The target is a glycosyltransferase from Klebsiella pneumoniae.

Target sequence: MEPSELQHKIKKILAVGRLTYQKNFHRLINLWSKIDSTGWELCIVGEGDDYESLINLCQRLELNNIKIKKPDKNIQLLYKESSVLVMTSRYEGLPMVLIESKNFGLPVIAFDCKTGPAEIISNDGYLVDYSNDCEFLIKLEKLMFNHELRKELSLNAIKNSKELLL

Starting minibinder: MTEAEEELKEILRKINEALVDAYDDVDKLRKRHPSEEIEELYKETLEALAKAVAAVRGLILRI

All structures here, and every gain or loss in binding, are computed estimates rather than measurements.

## Round 1

The binder's Asn16 hydrogen-bonds to target Glu141, and its Leu61 touches target Lys34 and Asp36. What do Asn16→Leu and Leu61→Met do?

Prediction: The effect is strongly positive, and this design becomes the template, the best so far and the basis for further mutations. Leu16 meets target Phe145, Met61 touches Ile35 and Asp36, and binder Asp24 gains a hydrogen bond to target Tyr126. Better hydrophobic contact may help, though neither mutation is tested alone.

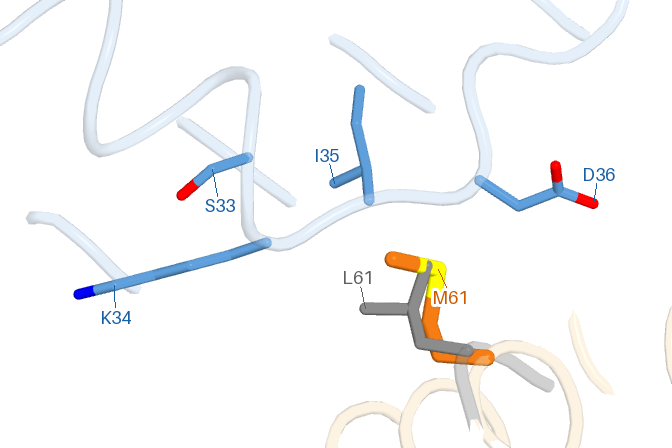
Leu61→Met near target Lys34, Ile35 and Asp36, with the old side chain gray, the new orange and the target blue. Here and below, any dashes link polar atoms that lie close in one sampled model; the text follows the consensus of the predictions, so the two can differ.

## Round 2

Binder Val20 nestles among target Ile138, Glu141, Lys142 and Phe145, while binder Arg57 touches Ile35 and Leu137 and salt-bridges Glu141. How do Val20→Leu and Arg57→Phe fare?

Prediction: The pair is predicted to bind far worse, with no reliable placement on the target. Leucine may crowd its site, and phenylalanine cannot form the salt bridge.

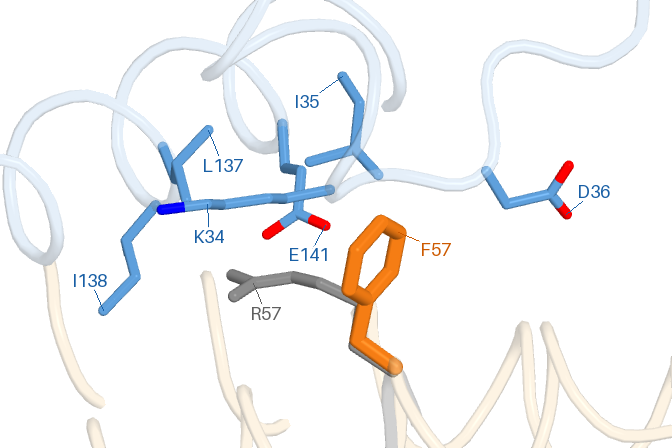
Arg57→Phe, overlaid on the template's pose near target Ile35, Leu137 and Glu141.

## Round 3

Binder Arg13 salt-bridges target Asp36, and binder Glu17 rests against Phe145. What follows from Arg13→Asn and Glu17→Asp?

Prediction: Computed affinity is much lower, and the binding mode becomes uncertain. Both replacements are shorter and less suited to a helix, and asparagine lacks the charge that paired with Asp36.

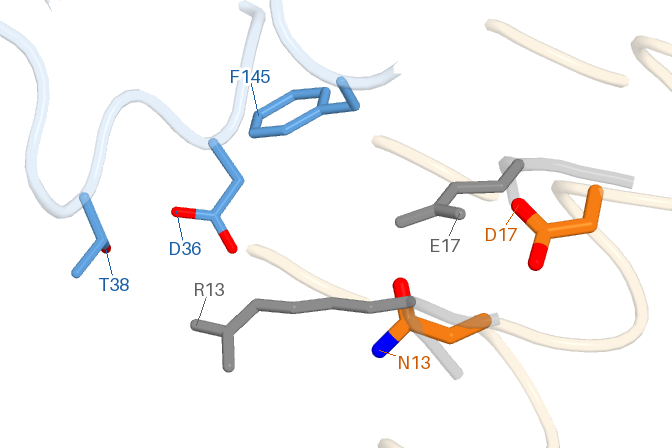
Arg13→Asn and Glu17→Asp near target Asp36 and Phe145.

## Round 4

Binder Asp27 pairs with target Lys139 but lies near the like-charged Glu135, and binder Ile60 touches Asp36. What about Asp27→Thr with Ile60→Leu?

Prediction: They are expected to diminish binding sharply. Leu60 still touches Asp36, but Thr27 only grazes Lys139, and binder Asp24 loses its bond to Tyr126. The salt bridge may be worth more than relief from repulsion.

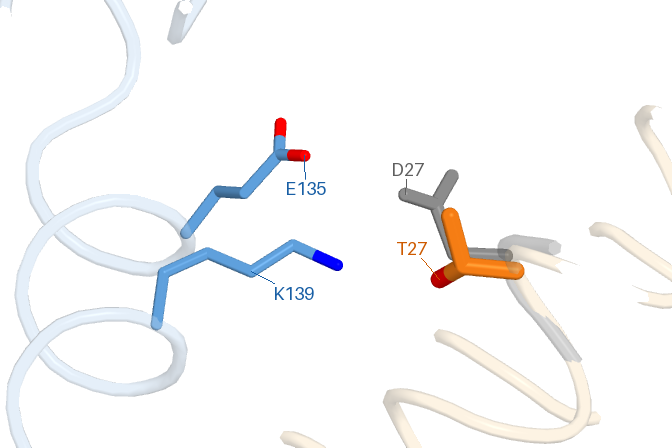
Asp27→Thr near target Glu135 and Lys139.

## Round 5

Neither Glu40 nor Ala54, on the binder's second helix, contacts the target steadily. Do Glu40→Lys and Ala54→Glu matter?

Prediction: The design is predicted to bind better and becomes the template. Lys40 makes no steady contact, Glu54 just brushes target Cys134, and binder Met61 trades target Asp36 for Lys34. These small shifts do not clearly explain the gain.

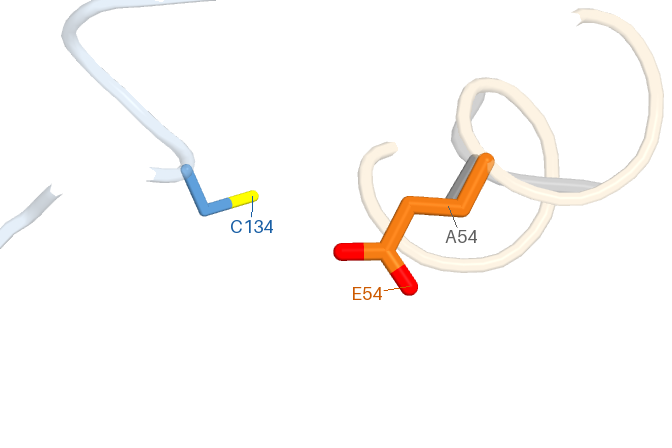
Ala54→Glu near target Cys134.

## Round 6

Binder Arg13 pairs with target Asp36, and binder Tyr23 leans on Ile138. What happens with Arg13→Gln and Tyr23→Leu?

Prediction: The effect is strongly negative, leaving no dependable model of the complex. Removing the charge at 13 is again a plausible cause, but losing the aromatic ring could also contribute.

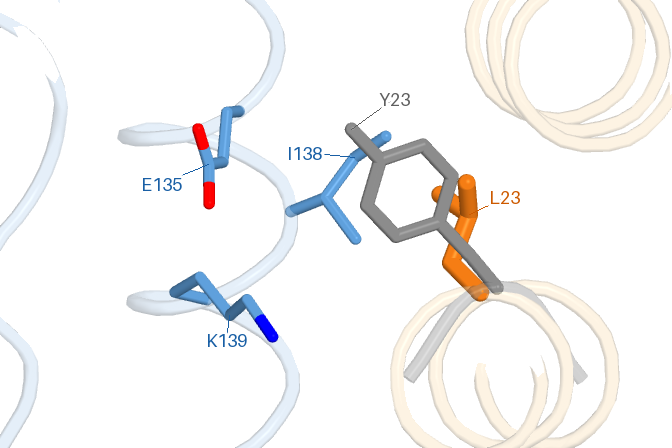
Tyr23→Leu, overlaid on the template's pose near target Glu135, Ile138 and Lys139.

## Round 7

Binder Glu17 lies against target Phe145. How does Glu17→Ile compare?

Prediction: Modelled affinity is lower. Ile17 keeps that contact and binder Tyr23 gains one with target Glu135, so the contacts offer no explanation. Isoleucine's branching near the backbone may suit this helical site poorly.

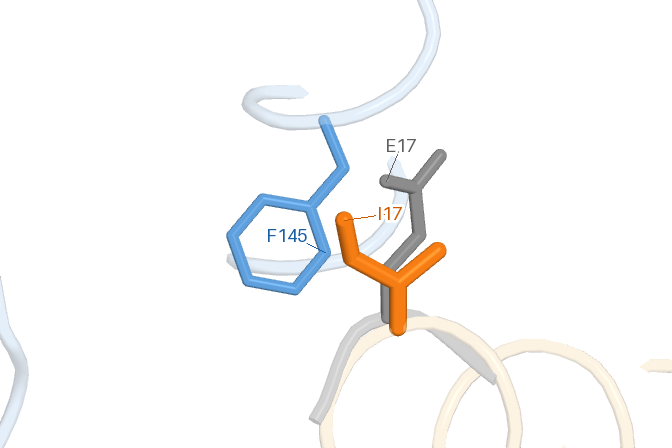
Glu17→Ile beside target Phe145.

## Round 8

What if the same binder residue, beside target Phe145, undergoes Glu17→Lys?

Prediction: This is expected to boost binding, and it is carried into the template. Lys17 retains the Phe145 contact, and both it and binder Asp21 now hydrogen-bond to target Asn146. Lysine seems to fit because its long stem can lie along the ring while its tip reaches a polar partner.

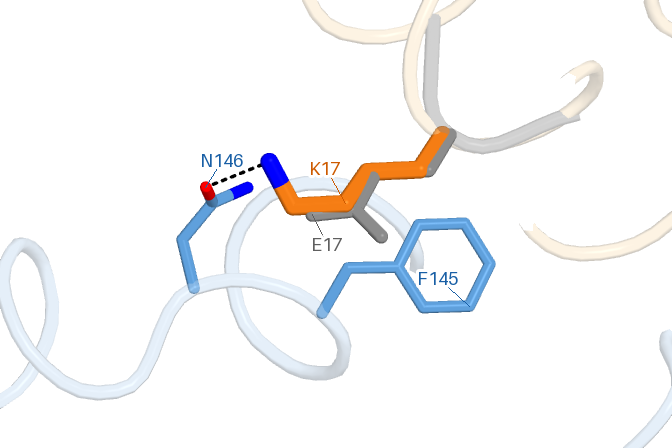
Glu17→Lys beside target Phe145 and Asn146.

## Round 9

Binder Arg57 contacts target Ile35, Leu137 and Glu141, and binder Met61 touches Lys34 and Ile35. What do Arg57→Lys and Met61→Val bring?

Prediction: The variant is predicted to bind much worse and cannot be positioned with confidence. Positive charge at 57 may be insufficient without arginine's broad tip, or valine may be too short at 61.

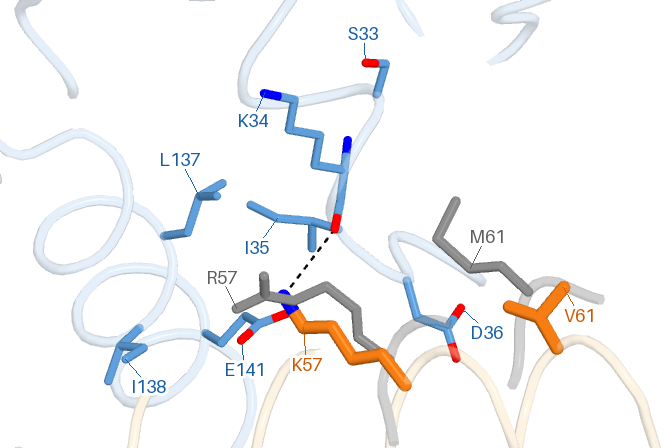
Arg57→Lys and Met61→Val near target Lys34, Ile35, Leu137 and Glu141.

## Round 10

Binder Lys17 engages target Phe145 and Asn146, and binder Arg57 salt-bridges Glu141. What comes of Lys17→Glu with Arg57→His?

Prediction: Computed affinity is far lower, and the docking is uncertain. Earlier templates tolerated Glu17, so suspicion falls mainly on histidine, which is shorter than arginine and mostly uncharged.

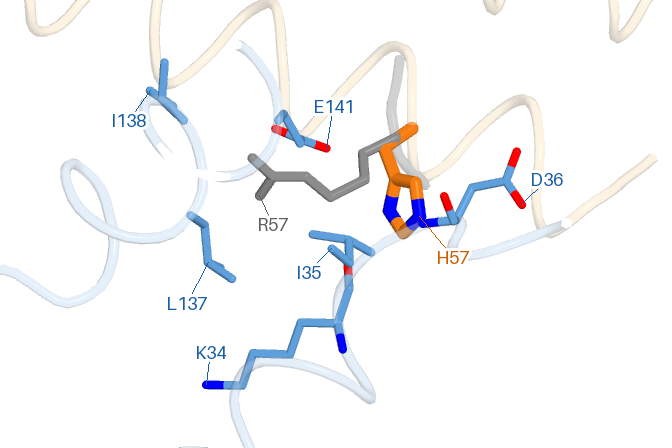
Arg57→His, overlaid on the template's pose near target Ile35, Leu137 and Glu141.

## Round 11

Binder Asp21 salt-bridges target Lys142 and hydrogen-bonds to Asn146. What does Asp21→Trp do?

Prediction: It greatly diminishes modelled binding. Trp21 touches Phe145 and Asn146, but both polar links vanish, as do the hydrogen bonds from binder Lys17 and Asp24. Binder Lys28 also sits near the like-charged Lys142. Added bulk apparently cannot replace the polar network.

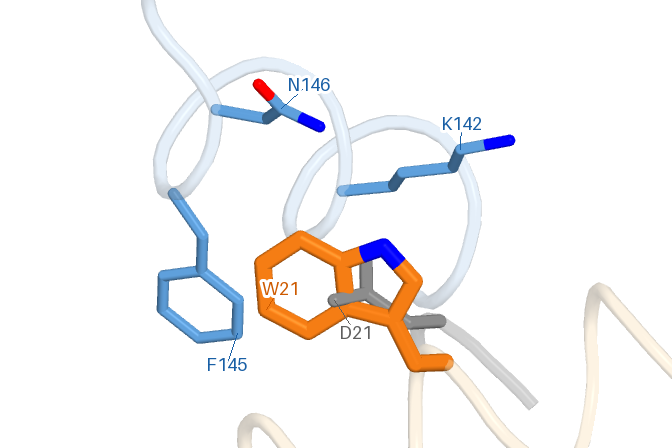
Asp21→Trp near target Lys142, Phe145 and Asn146.

## Round 12

Binder Leu16 touches target Phe145, and binder Asp21 links Lys142 and Asn146. How do Leu16→His and Asp21→Asn fare together?

Prediction: The effect is negative. His16 keeps Phe145 and hydrogen-bonds to Glu141, while Asn21 holds Lys142 by only a hydrogen bond. The binder's bonds to Asn146 and Tyr126 disappear, and these losses, with the salt bridge, may outweigh the new contact.

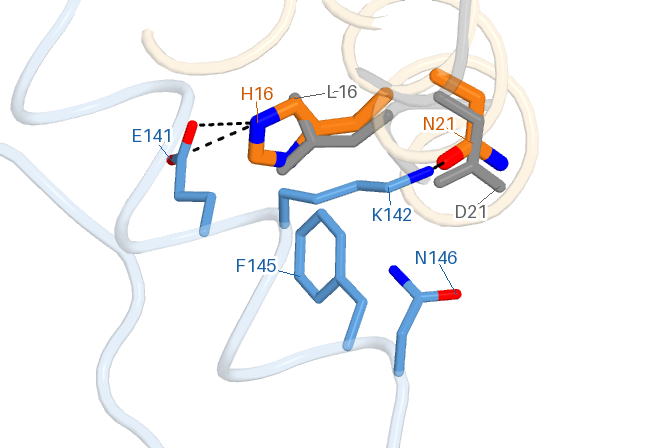
Leu16→His and Asp21→Asn near target Glu141, Lys142, Phe145 and Asn146.

## Round 13

With binder Leu16 resting against target Phe145, what is the effect of Leu16→Phe?

Prediction: The design is expected to bind worse. Phe16 reaches both Glu141 and Phe145, but binder Val20 loses Glu141, and both hydrogen bonds to Asn146 go. The larger ring may nudge the helix out of position.

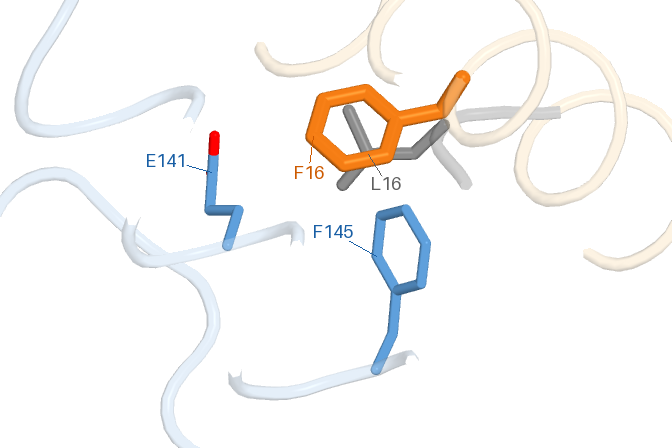
Leu16→Phe beside target Glu141 and Phe145.

## Round 14

Binder Val20 sits between target Ile138 and Phe145, and binder Asp24 bonds with Tyr126, Lys139 and Lys142. What about Val20→Lys and Asp24→Asn?

Prediction: Estimated affinity is much lower. Lys20 salt-bridges Glu141 but gives up valine's other contacts. Asn24 hydrogen-bonds to Lys139 and touches Lys142, without either salt bridge. Binder Arg13, Leu16 and Lys17 also lose contacts, suggesting that the first helix is dislodged.

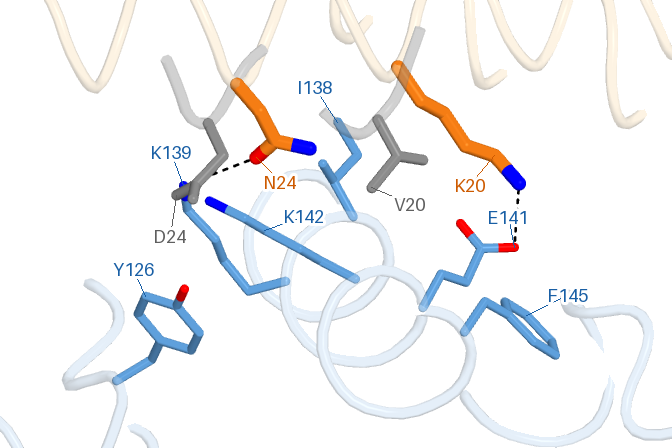
Val20→Lys and Asp24→Asn near target Tyr126, Ile138, Lys139, Glu141, Lys142 and Phe145.

## Round 15

Binder Arg57 lies against target Ile35 and Leu137 and pairs with Glu141. What does Arg57→Phe do alone?

Prediction: The effect is strongly negative, and no trustworthy binding mode emerges. This mutation alone could thus account for round 2. The site seems to need arginine's combination of reach, nonpolar stem and charged tip.

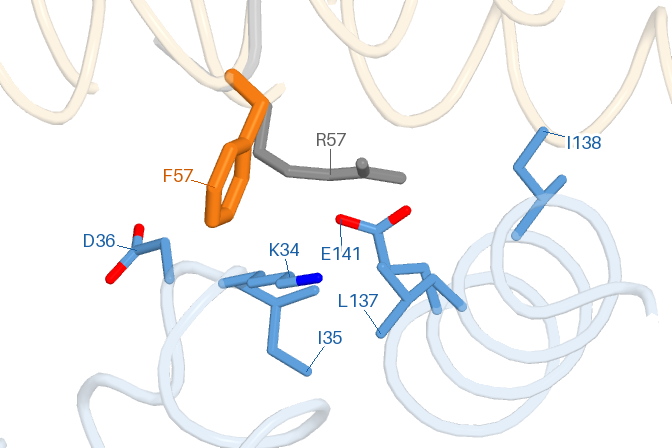
Arg57→Phe, overlaid on the template's pose near target Ile35, Leu137 and Glu141.

## Round 16

Binder Asp21 bonds with target Lys142 and Asn146, while binder Lys31 has no steady target contact. What follows from Asp21→Tyr and Lys31→Pro?

Prediction: The pair is expected to diminish binding. Tyr21 touches Lys142 and hydrogen-bonds to Asn146, but the salt bridge goes, along with the hydrogen bonds from binder Lys17 and Asp24. The missing charge may be responsible, or Pro31, still out of contact, may distort its helix.

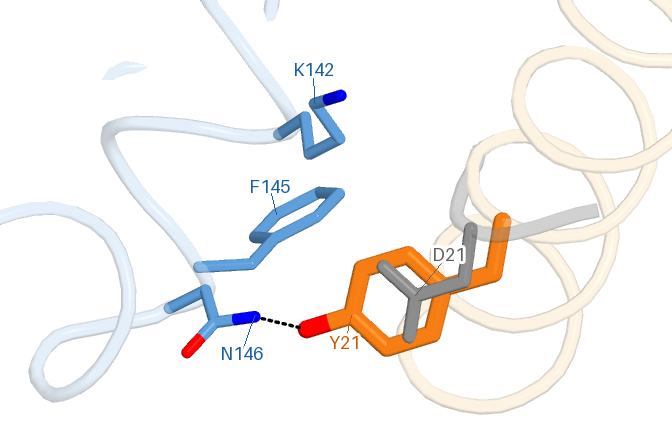
Asp21→Tyr near target Lys142, Phe145 and Asn146.

## Round 17

Binder Asp27 salt-bridges target Lys139, close to Glu135. How does Asp27→Glu compare?

Prediction: It is predicted to bind worse. Glu27 keeps both the salt bridge and the repulsion, but binder Val20 loses target Ile138, and Asp24 loses its bond to Tyr126. The extra length may shift the helix.

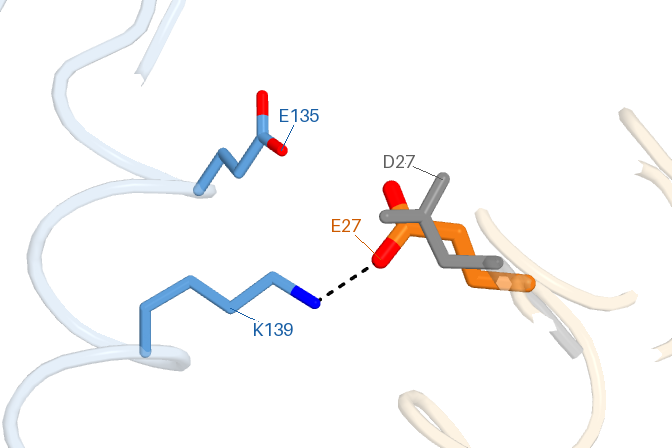
Asp27→Glu near target Glu135 and Lys139.

## What the predictions favor

The best design is the round 8 template, carrying Asn16→Leu, Glu17→Lys, Glu40→Lys, Ala54→Glu and Leu61→Met. It has a confidently modelled interface and is predicted to bind far better than the starting minibinder.

Final sequence: MTEAEEELKEILRKILKALVDAYDDVDKLRKRHPSEEIEKLYKETLEALAKAVEAVRGLIMRI

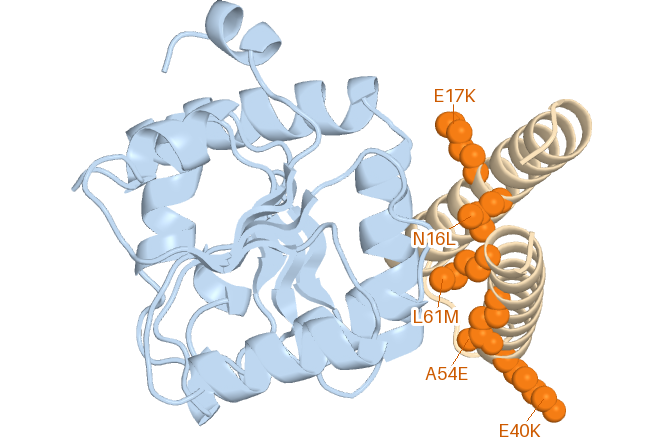
The final complex, with the target pale blue, the binder pale orange and mutated side chains as orange spheres.

On the binder's first helix, the predictions favor modest hydrophobic side chains, Leu16 and Val20, against the target surface around Phe145 and Ile138, with Tyr23 also covering Ile138. Charged residues surround them: Arg13 for target Asp36, Lys17 for Phe145 and Asn146, and aspartates at 21, 24 and 27 for Lys139 and Lys142. On the second helix, they favor Arg57 reaching target Glu141, with Ile60 and Met61 against the stretch from Lys34 to Asp36.

Single mutations argue against phenylalanine at 16 or 57, isoleucine at 17, tryptophan at 21 and glutamate at 27. Paired mutations suggest, less firmly, avoiding a longer side chain at 20 or loss of charge at 13, 24 or 27. In these models, an added contact rarely makes up for a lost salt bridge or disrupted hydrogen bonds.